# Side-chain choices in a minibinder for a sesame MULE transposase domain

The target was a MULE transposase domain-containing protein from Sesamum, and the sequence used may represent just one domain of it. The site combined largely hydrophobic strands, a helix bearing aromatic and basic side chains, and the surrounding loops.

Target sequence: MDGNQQVLPLAFAVVDEGTYPSWKWFLQQLSRHVIRGRRGMCLISDRHGGLIKAVREGPDFVSPHGVHRYCLRHVCSNFNSTIKNVVLKDLCWQAGSKYQLRKFNRIMEEIKKHDVKAFAYLDQINKEKWTASHDGGWRCSILTTNMS

Starting 94-residue minibinder: SKEEKEKRERLRKFLEELLKLSQETLKRIENGEGDAGDLFNSFQEEIMKKIKKYKLKEVKPIQEPPALNKGDYKGVVNVQIESAEYHLEKLAKQ

Modelled complex:
């Protein structure tokens, strides 16, 4: 909402490919040492299936206690892996980064005109999880996980 | 394979450095050797440098906004200590 909210410290998870147990273990440590039963926490991460499963099964980042949001850079990369169109990848980034609903909707319509499958790919993702315009203030203007 | 062994060795060296860095950072925060937020920011910057140094794709950053409690710095450092110890033990069993 406004720019006065504080950014939580960055943590680093060591995981290997396809490792739901590694993500589950890491989230348990985070819950024990950092969260400790508090509410209002937002996790920003890549869109990895093992992580999504671990988050859903845990107590800290599921509504109403907290939320899980996706790193916009990873959403756009995953989108491009499927769609393979750099112009649409750029539009994906633009859509996710807009705070105004009107601008988001305009860009989504542009994506739809170019490629209906590209639009469908993004439309099936919960907008609260990947877009600034539908976030509700949980991200505090943070779109990525801060790694280059 | 040779490539897999090299990657495991880079990860092991990273984890050893991460453990040492994390333990030192925790001690400095507990001893009041500067502003805790500044110490934590330096800690994060050093981790990012080490990830680049060792070219590790297996280390993923997690960001937790919004901040509700500035006292969480020690908690995050402890998570990194636990993670380094856990993964070093796991590598030693291979």
């Amino acid at each position: 909402m406004d720019g006065n909210q504080q950014v939580l410290p960055l943590a680093f998870a060591v995981v290997d490919e396809g490792t739901y147990p590694s993500w589950k273990w890491f989230l348990q440590q985070l819950s024990r040492h950092v969260i400790r039963g508090r509410r209002g926490m937002c996790l920003i991460s890549d869109r990895h299936g093992g992580l999504i499963k671990a988050v859903r099964e845990g107590p800290d980042f599921v509504s109403p206690h907290g939320v899980h949001r996706y790193c916009l850079r990873h959403v756009c990369s995953n989108f491009n892996s499927t769609i393979k169109n750099v112009v649409l990848k750029d539009l994906c980034w633009q859509a996710g980064s807009k705070y105004q609903l009107r601008k988001f909707n305009r860009i989504m319509e542009e994506i739809k005109k170019h490629d209906v499958k590209a639009f469908a790919y993004l439309d099936q993702i919960n907008k609260e999880k990947w877009t600034a315009s539908h976030d509700g203030g949980w991200r505090c203007s943070i779109l990525t996980t801060n790694m280059s | 394979s040779k490539e897999e062994k090299e990657k495991r060795e880079r990860l092991r060296k990273f984890l050893e450095e991460l453990l040492k860095l994390s333990q030192e950072t925790l001690k400095r925060i507990e001893n009041g050797e500067g502003d805790a937020g500044d110490l934590f920011n330096s800690f994060q910057e050093e981790i990012m440098k080490k990830i680049k140094k060792y070219k590790l794709k297996e280390v993923k950053p997690i960001q937790e906004p919004p901040a509700l409690n500035k006292g969480d710095y020690k908690g995050v450092v402890n998570v990194q200590i636990e993670s380094a110890e856990y993964h070093l033990e796991k590598l030693a069993k291979q």

All complexes were modelled and all binding outcomes predicted from them, with nothing measured. The binder met the site mainly through its second and third helices and the strand between them. Each candidate was made from, and compared with, the best design up to that point, called the working design. Substitutions always refer to the binder.

## The strand and its flanking helices

P61F, in the binder's strand, was expected to reduce affinity greatly. Proline had rested against target F12, T145 and M147, whereas the candidate could not be placed reliably on the target. The phenylalanine ring may have been too bulky, or proline's restraint on the backbone may have been needed.

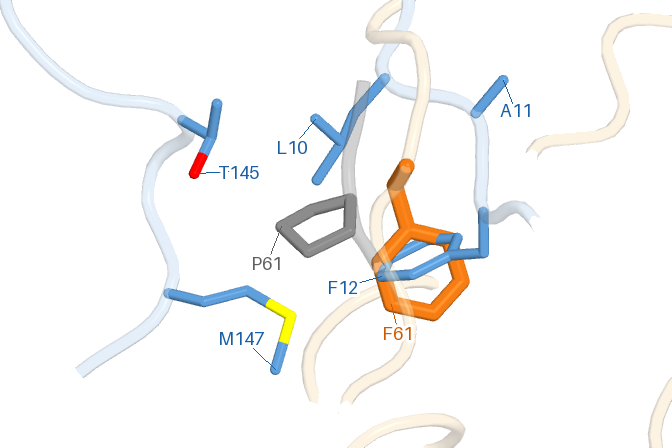
P61F overlaid on the earlier pose near target F12, T145 and M147, with the old side chain gray, the new one orange and target residues blue. Here and below, any dashes link polar atoms that lie close in one sampled model; a bond that most other predictions lack is treated as absent in the text.

E58S, in the loop before the strand, improved the modelled interface and entered the working design. Both residues made a backbone hydrogen bond with target V15, while binder H87 lost its bond to the backbone of target V14. These contacts did not explain the gain.

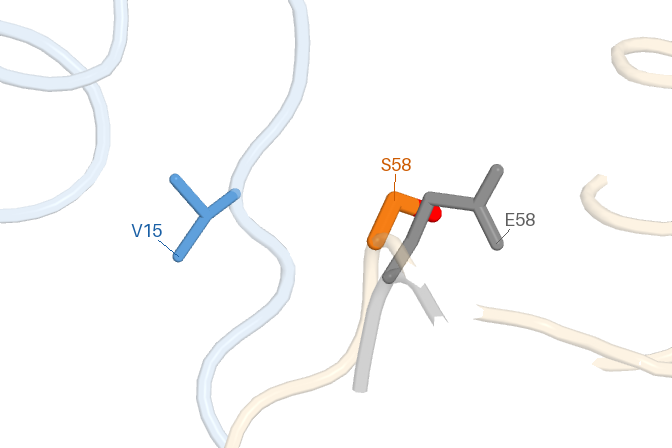
E58S beside target V15.

V79L, in the third helix, left predicted affinity about the same and was not kept. Leucine retained target F26 and Q29 but exchanged H33 for L30, and binder N78 also lost touch with target H33. The longer side chain apparently traded contacts evenly.

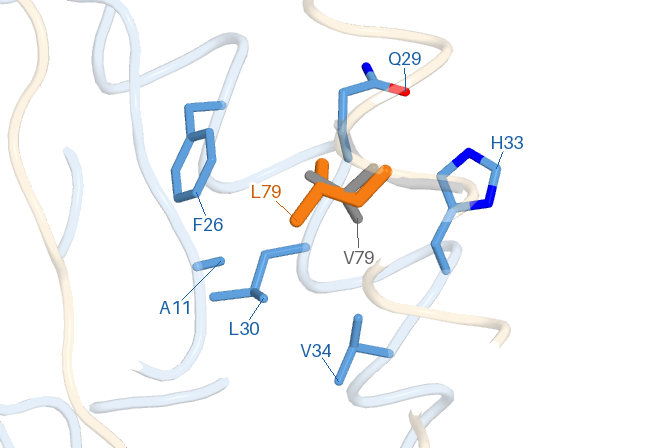
V79L among target F26, Q29, L30 and H33.

With I51N, in the second helix, the modelled interface deteriorated sharply. Isoleucine had lain against target F12 and M147, but asparagine found no lasting contact. A polar amide was probably a poor partner for these greasy side chains.

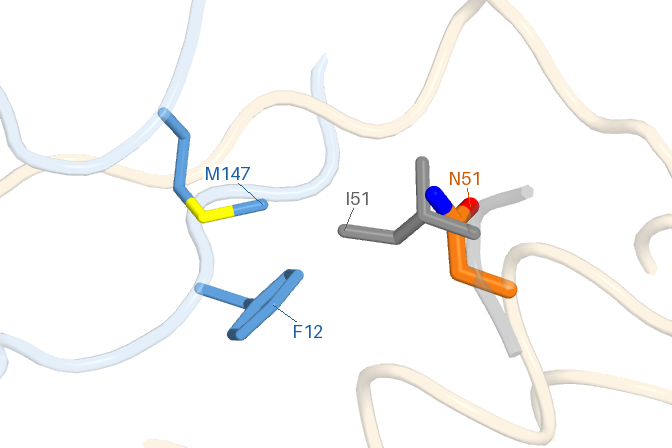
I51N near target F12 and M147.

I62R, in the strand, made binding far less likely, by the model. Isoleucine had paired its backbone with target L10 and A11 and nestled among A11, W23, F26 and L43. No dependable arrangement emerged with arginine, plausibly because burying a long, charged side chain in a hydrophobic pocket is costly.

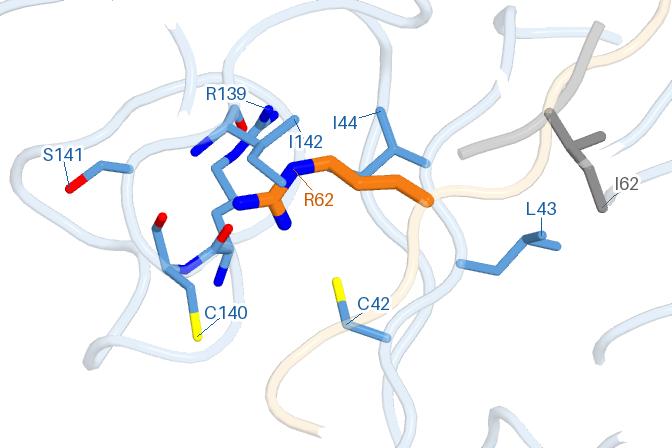
I62R overlaid on the earlier pose near target C42, L43, I44, R139 and I142.

## The third helix and the loop before it

Together, Q44H in the second helix and V79S and Y86R in the third were expected to reduce affinity greatly. Binder Q44 had touched target L8 and hydrogen-bonded to the backbone of P9 and L10, whereas histidine only leaned on P9. Serine replaced valine's contacts with target F26, Q29 and H33 with a hydrogen bond to the Q29 backbone. Arginine, like tyrosine, met target W25. The binder also sat differently, and no single substitution could be blamed.

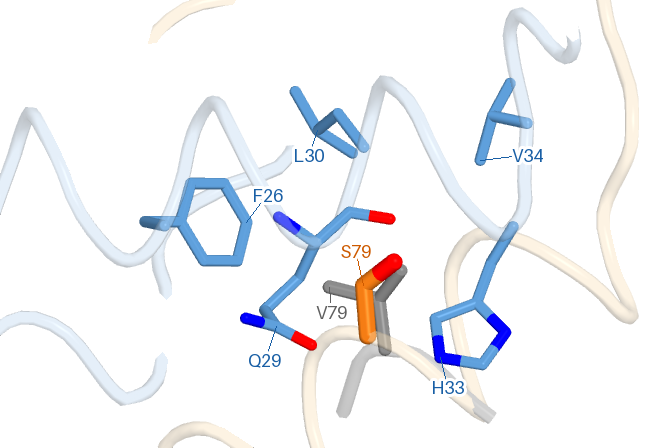
V79S near target F26, Q29 and H33.

The loop substitution E64V, combined with G71E and V79L in the third helix, improved the modelled interface greatly, and all three joined the working design. Binder V64 kept target L10 and M41 and added target F61, a nonpolar setting that should suit valine better than glutamate. Position 71 only grazed target R36, before and after. Binder L79 added target L30 while retaining F26, Q29 and H33. Elsewhere, binder P65 gained a backbone hydrogen bond with target C42, and binder E82 a salt bridge with target R32. Since V79L alone had been neutral, E64V was a plausible contributor, though it was never isolated.

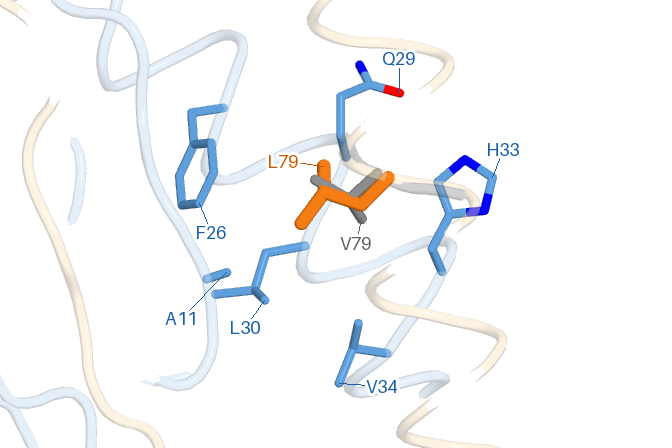
V79L in the combined candidate, with target F26, Q29, L30 and H33.

S83V, further along the third helix, made no appreciable difference to expected affinity and was set aside. Valine kept serine's contact with target W25 and reached F26, but binder V76 lost target A11, perhaps offsetting the gain.

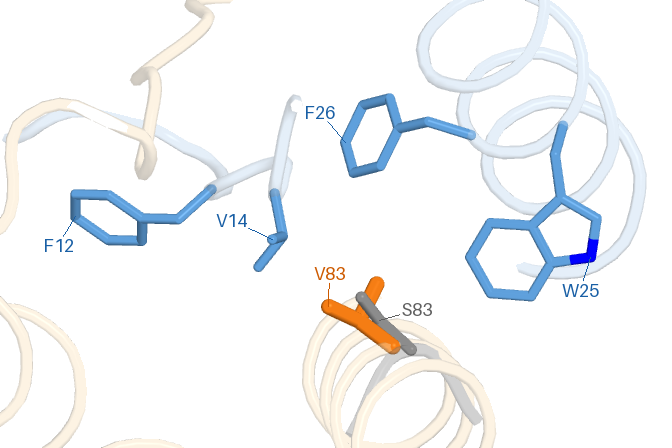
S83V near target W25 and F26.

## Where the strand meets the loop

Q63F, at the end of the strand, was expected to reduce affinity. Phenylalanine preserved the backbone pairing with target I44 and touched V7, L8, P9 and T145, but could not reproduce glutamine's hydrogen bond to the L8 backbone. Binder P65 also lost its bond with target C42. The new nonpolar contacts apparently did not repay those losses.

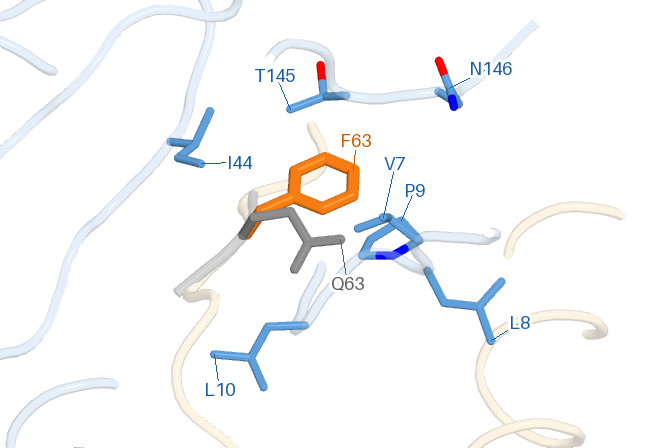
Q63F among target V7, L8, P9, I44 and T145.

After V64I, in the adjoining loop, the modelled interface was about as good as before, so valine stayed. Isoleucine added target L30 to L10, M41 and F61, while the bond between binder P65 and target C42 disappeared. The pocket seemed to accept an extra carbon without rewarding it.

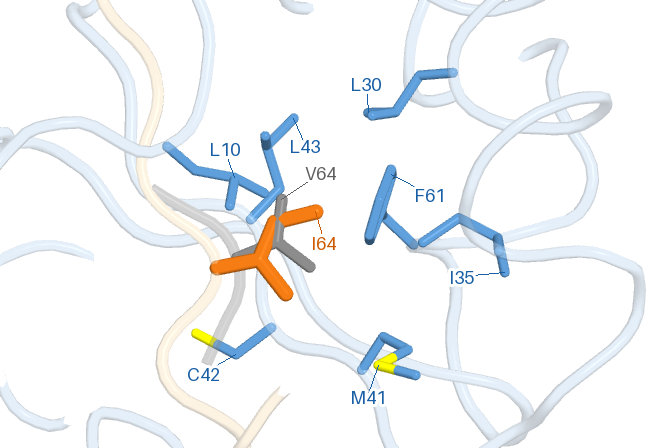
V64I among target L10, L30, M41 and F61.

## The second helix and its neighbours

F40R, in the second helix, left the binder about equally likely to bind, by the model, and was not adopted. Phenylalanine had rested on target L10, whereas arginine merely brushed L8, P9 and L10. This suggested that the ring's contact contributed little in that design.

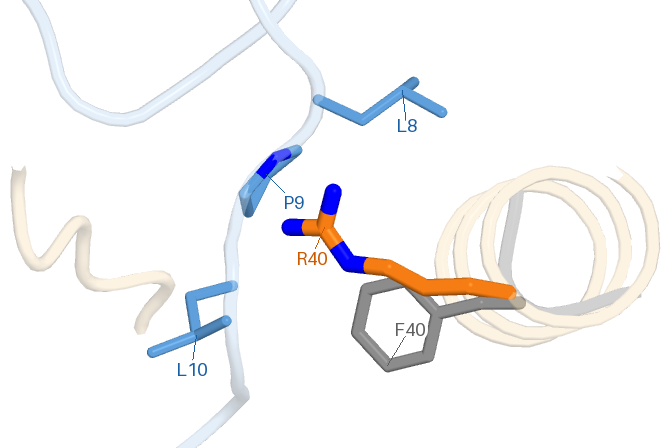
F40R beside target L8, P9 and L10.

When M48K in the second helix was combined with P61Y and S83V, the modelled interface deteriorated. Methionine had covered target L8, P9, F12 and M147, but lysine only skimmed N146 and M147. Tyrosine kept target F12 while losing proline's contacts with P9, T145 and M147, and valine again reached target F26. Because S83V alone had been neutral, suspicion fell on the other two substitutions, without separating them.

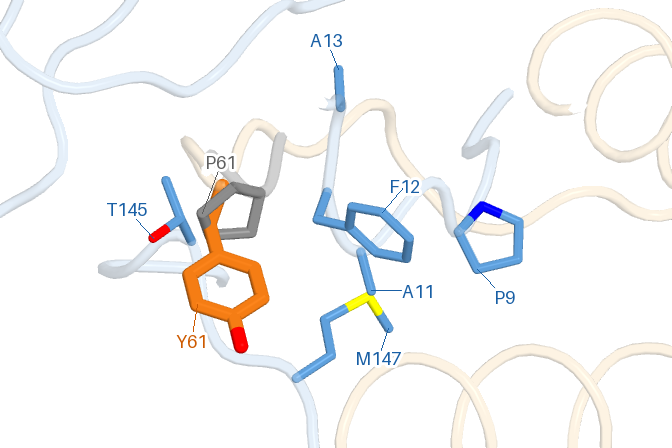
P61Y near target P9, F12, T145 and M147.

A candidate carrying I51V, S58K and the third-helix substitution Q80I was far less likely to bind, by the model. The shorter valine lost target F12 and M147. Lysine touched target E17 but lacked serine's backbone bond with V15. Isoleucine gave up glutamine's hydrogen bond to the target F12 backbone and scarcely reached that residue. Any of these losses could have mattered.

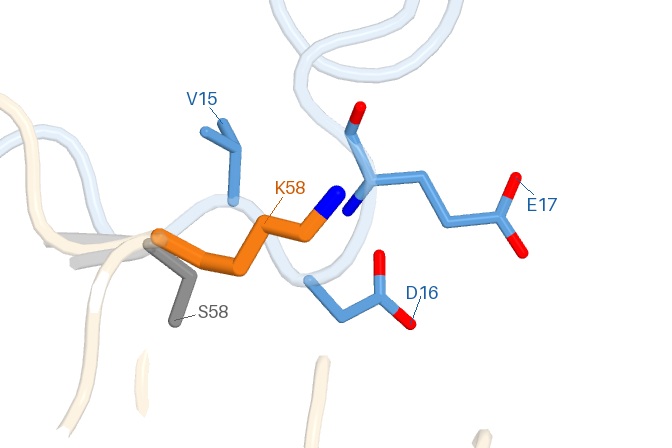
S58K beside target V15, D16 and E17.

## The loop after the strand

A67L was expected to enhance affinity and was carried into the working design. Alanine had made no persistent contact, whereas leucine reached target P9. Binder F40 moved from target L10 to V7, and binder N41 gained contact with target V7 and a hydrogen bond to the Q6 backbone, although binder Q44 and M48 lost contacts with target P9. The longer nonpolar side chain may have helped settle the binder against this target loop.

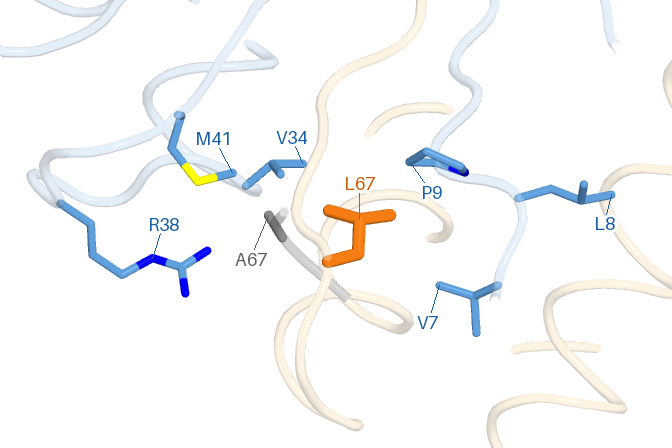
A67L near target V7, L8 and P9.

V64Y caused the modelled interface to deteriorate severely. In the working design, valine had touched target L30 and F61 and made a backbone hydrogen bond with P9. Tyrosine met target L10 and V34 instead. Given that isoleucine had been tolerated earlier, the large, polar-tipped ring probably exceeded what the pocket could hold.

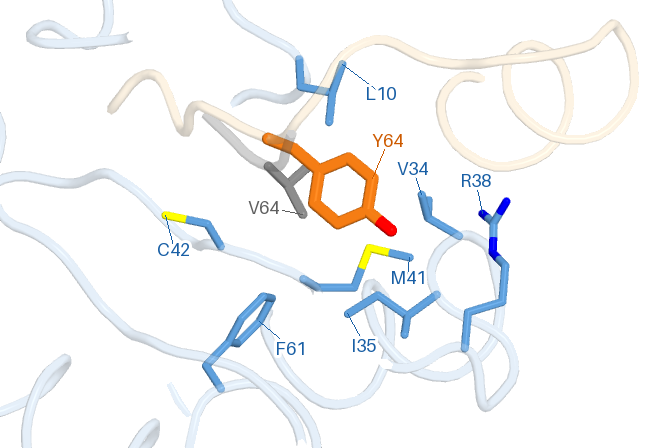
V64Y among target L10, V34, M41 and F61.

## Around target F12, V14 and W25

H87S, late in the third helix, was expected to reduce affinity greatly. Histidine had lain against target V14, which serine hardly reached. The small side chain probably left this hydrophobic spot poorly covered.

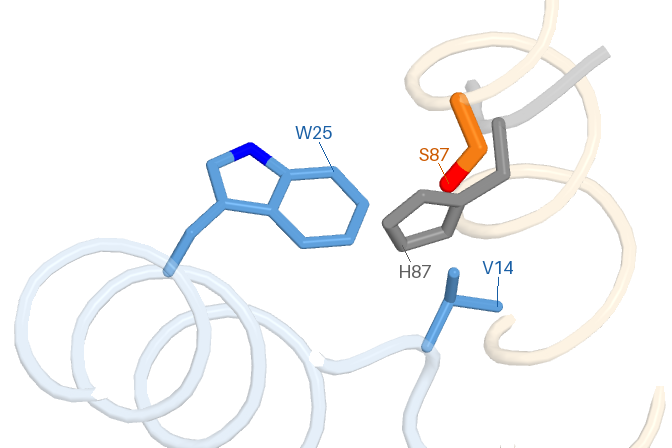
H87S near target V14 and W25.

P61V, in the strand, made the design much less likely to bind, by the model. Valine kept target F12 and exchanged T145 for L10 and M147. As both a small branched residue and a large aromatic one had fared badly here, proline's particular shape or backbone restraint seemed a better explanation than size alone.

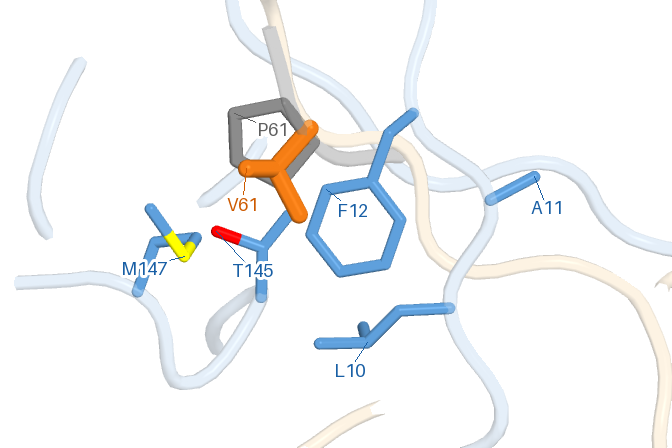
P61V among target L10, F12, T145 and M147.

With Y86F, in the third helix, expected affinity fell steeply. Both rings lay against target W25, so the local contacts did not explain the cost of removing the hydroxyl. As in the preceding three candidates, binder F40 lost target V7 and binder N41 lost its bond to target Q6, suggesting that this arrangement was sensitive to distant changes.

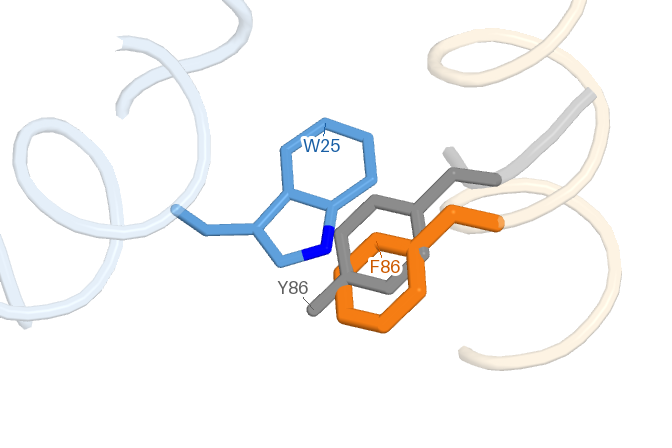
Y86F beside target W25.

## The whole interface

The best design of the series carried E58S, E64V, A67L, G71E and V79L. By the model, it was far more likely to bind than the start, and its interface was predicted with confidence.

Its sequence: SKEEKEKRERLRKFLEELLKLSQETLKRIENGEGDAGDLFNSFQEEIMKKIKKYKLKSVKPIQVPPLLNKEDYKGVVNLQIESAEYHLEKLAKQ

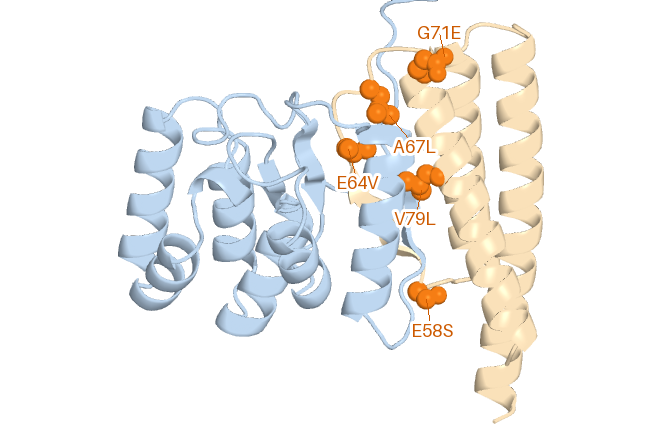
The final complex, with the target pale blue, the binder pale orange and side chains that differ from the start as orange spheres.

The predictions favored a binder strand that paired with the target's backbone, with proline at 61, hydrophobic isoleucine at 62 and hydrogen-bonding glutamine at 63. In the flanking loops, they favored serine over glutamate at 58, valine or isoleucine at 64, and leucine at 67 reaching target P9.

On the binder's helices, they favored isoleucine at 51 against target F12, tyrosine at 86 against target W25 and histidine at 87 against target V14. Valine and leucine both suited position 79. Binder Q44, M48 and Q80 also held the target's strand, though they were changed only in combinations, while positions 40 and 83 tolerated the replacements tried.

The predictions disfavored polar or charged side chains at binder positions 51 and 62, aromatic rings at 61, 63 and 64, and trimming the side chains at 86 and 87. Added hydrophobic contact was not enough in itself, and it appeared to need both room at the site and enough benefit to outweigh the interactions it displaced.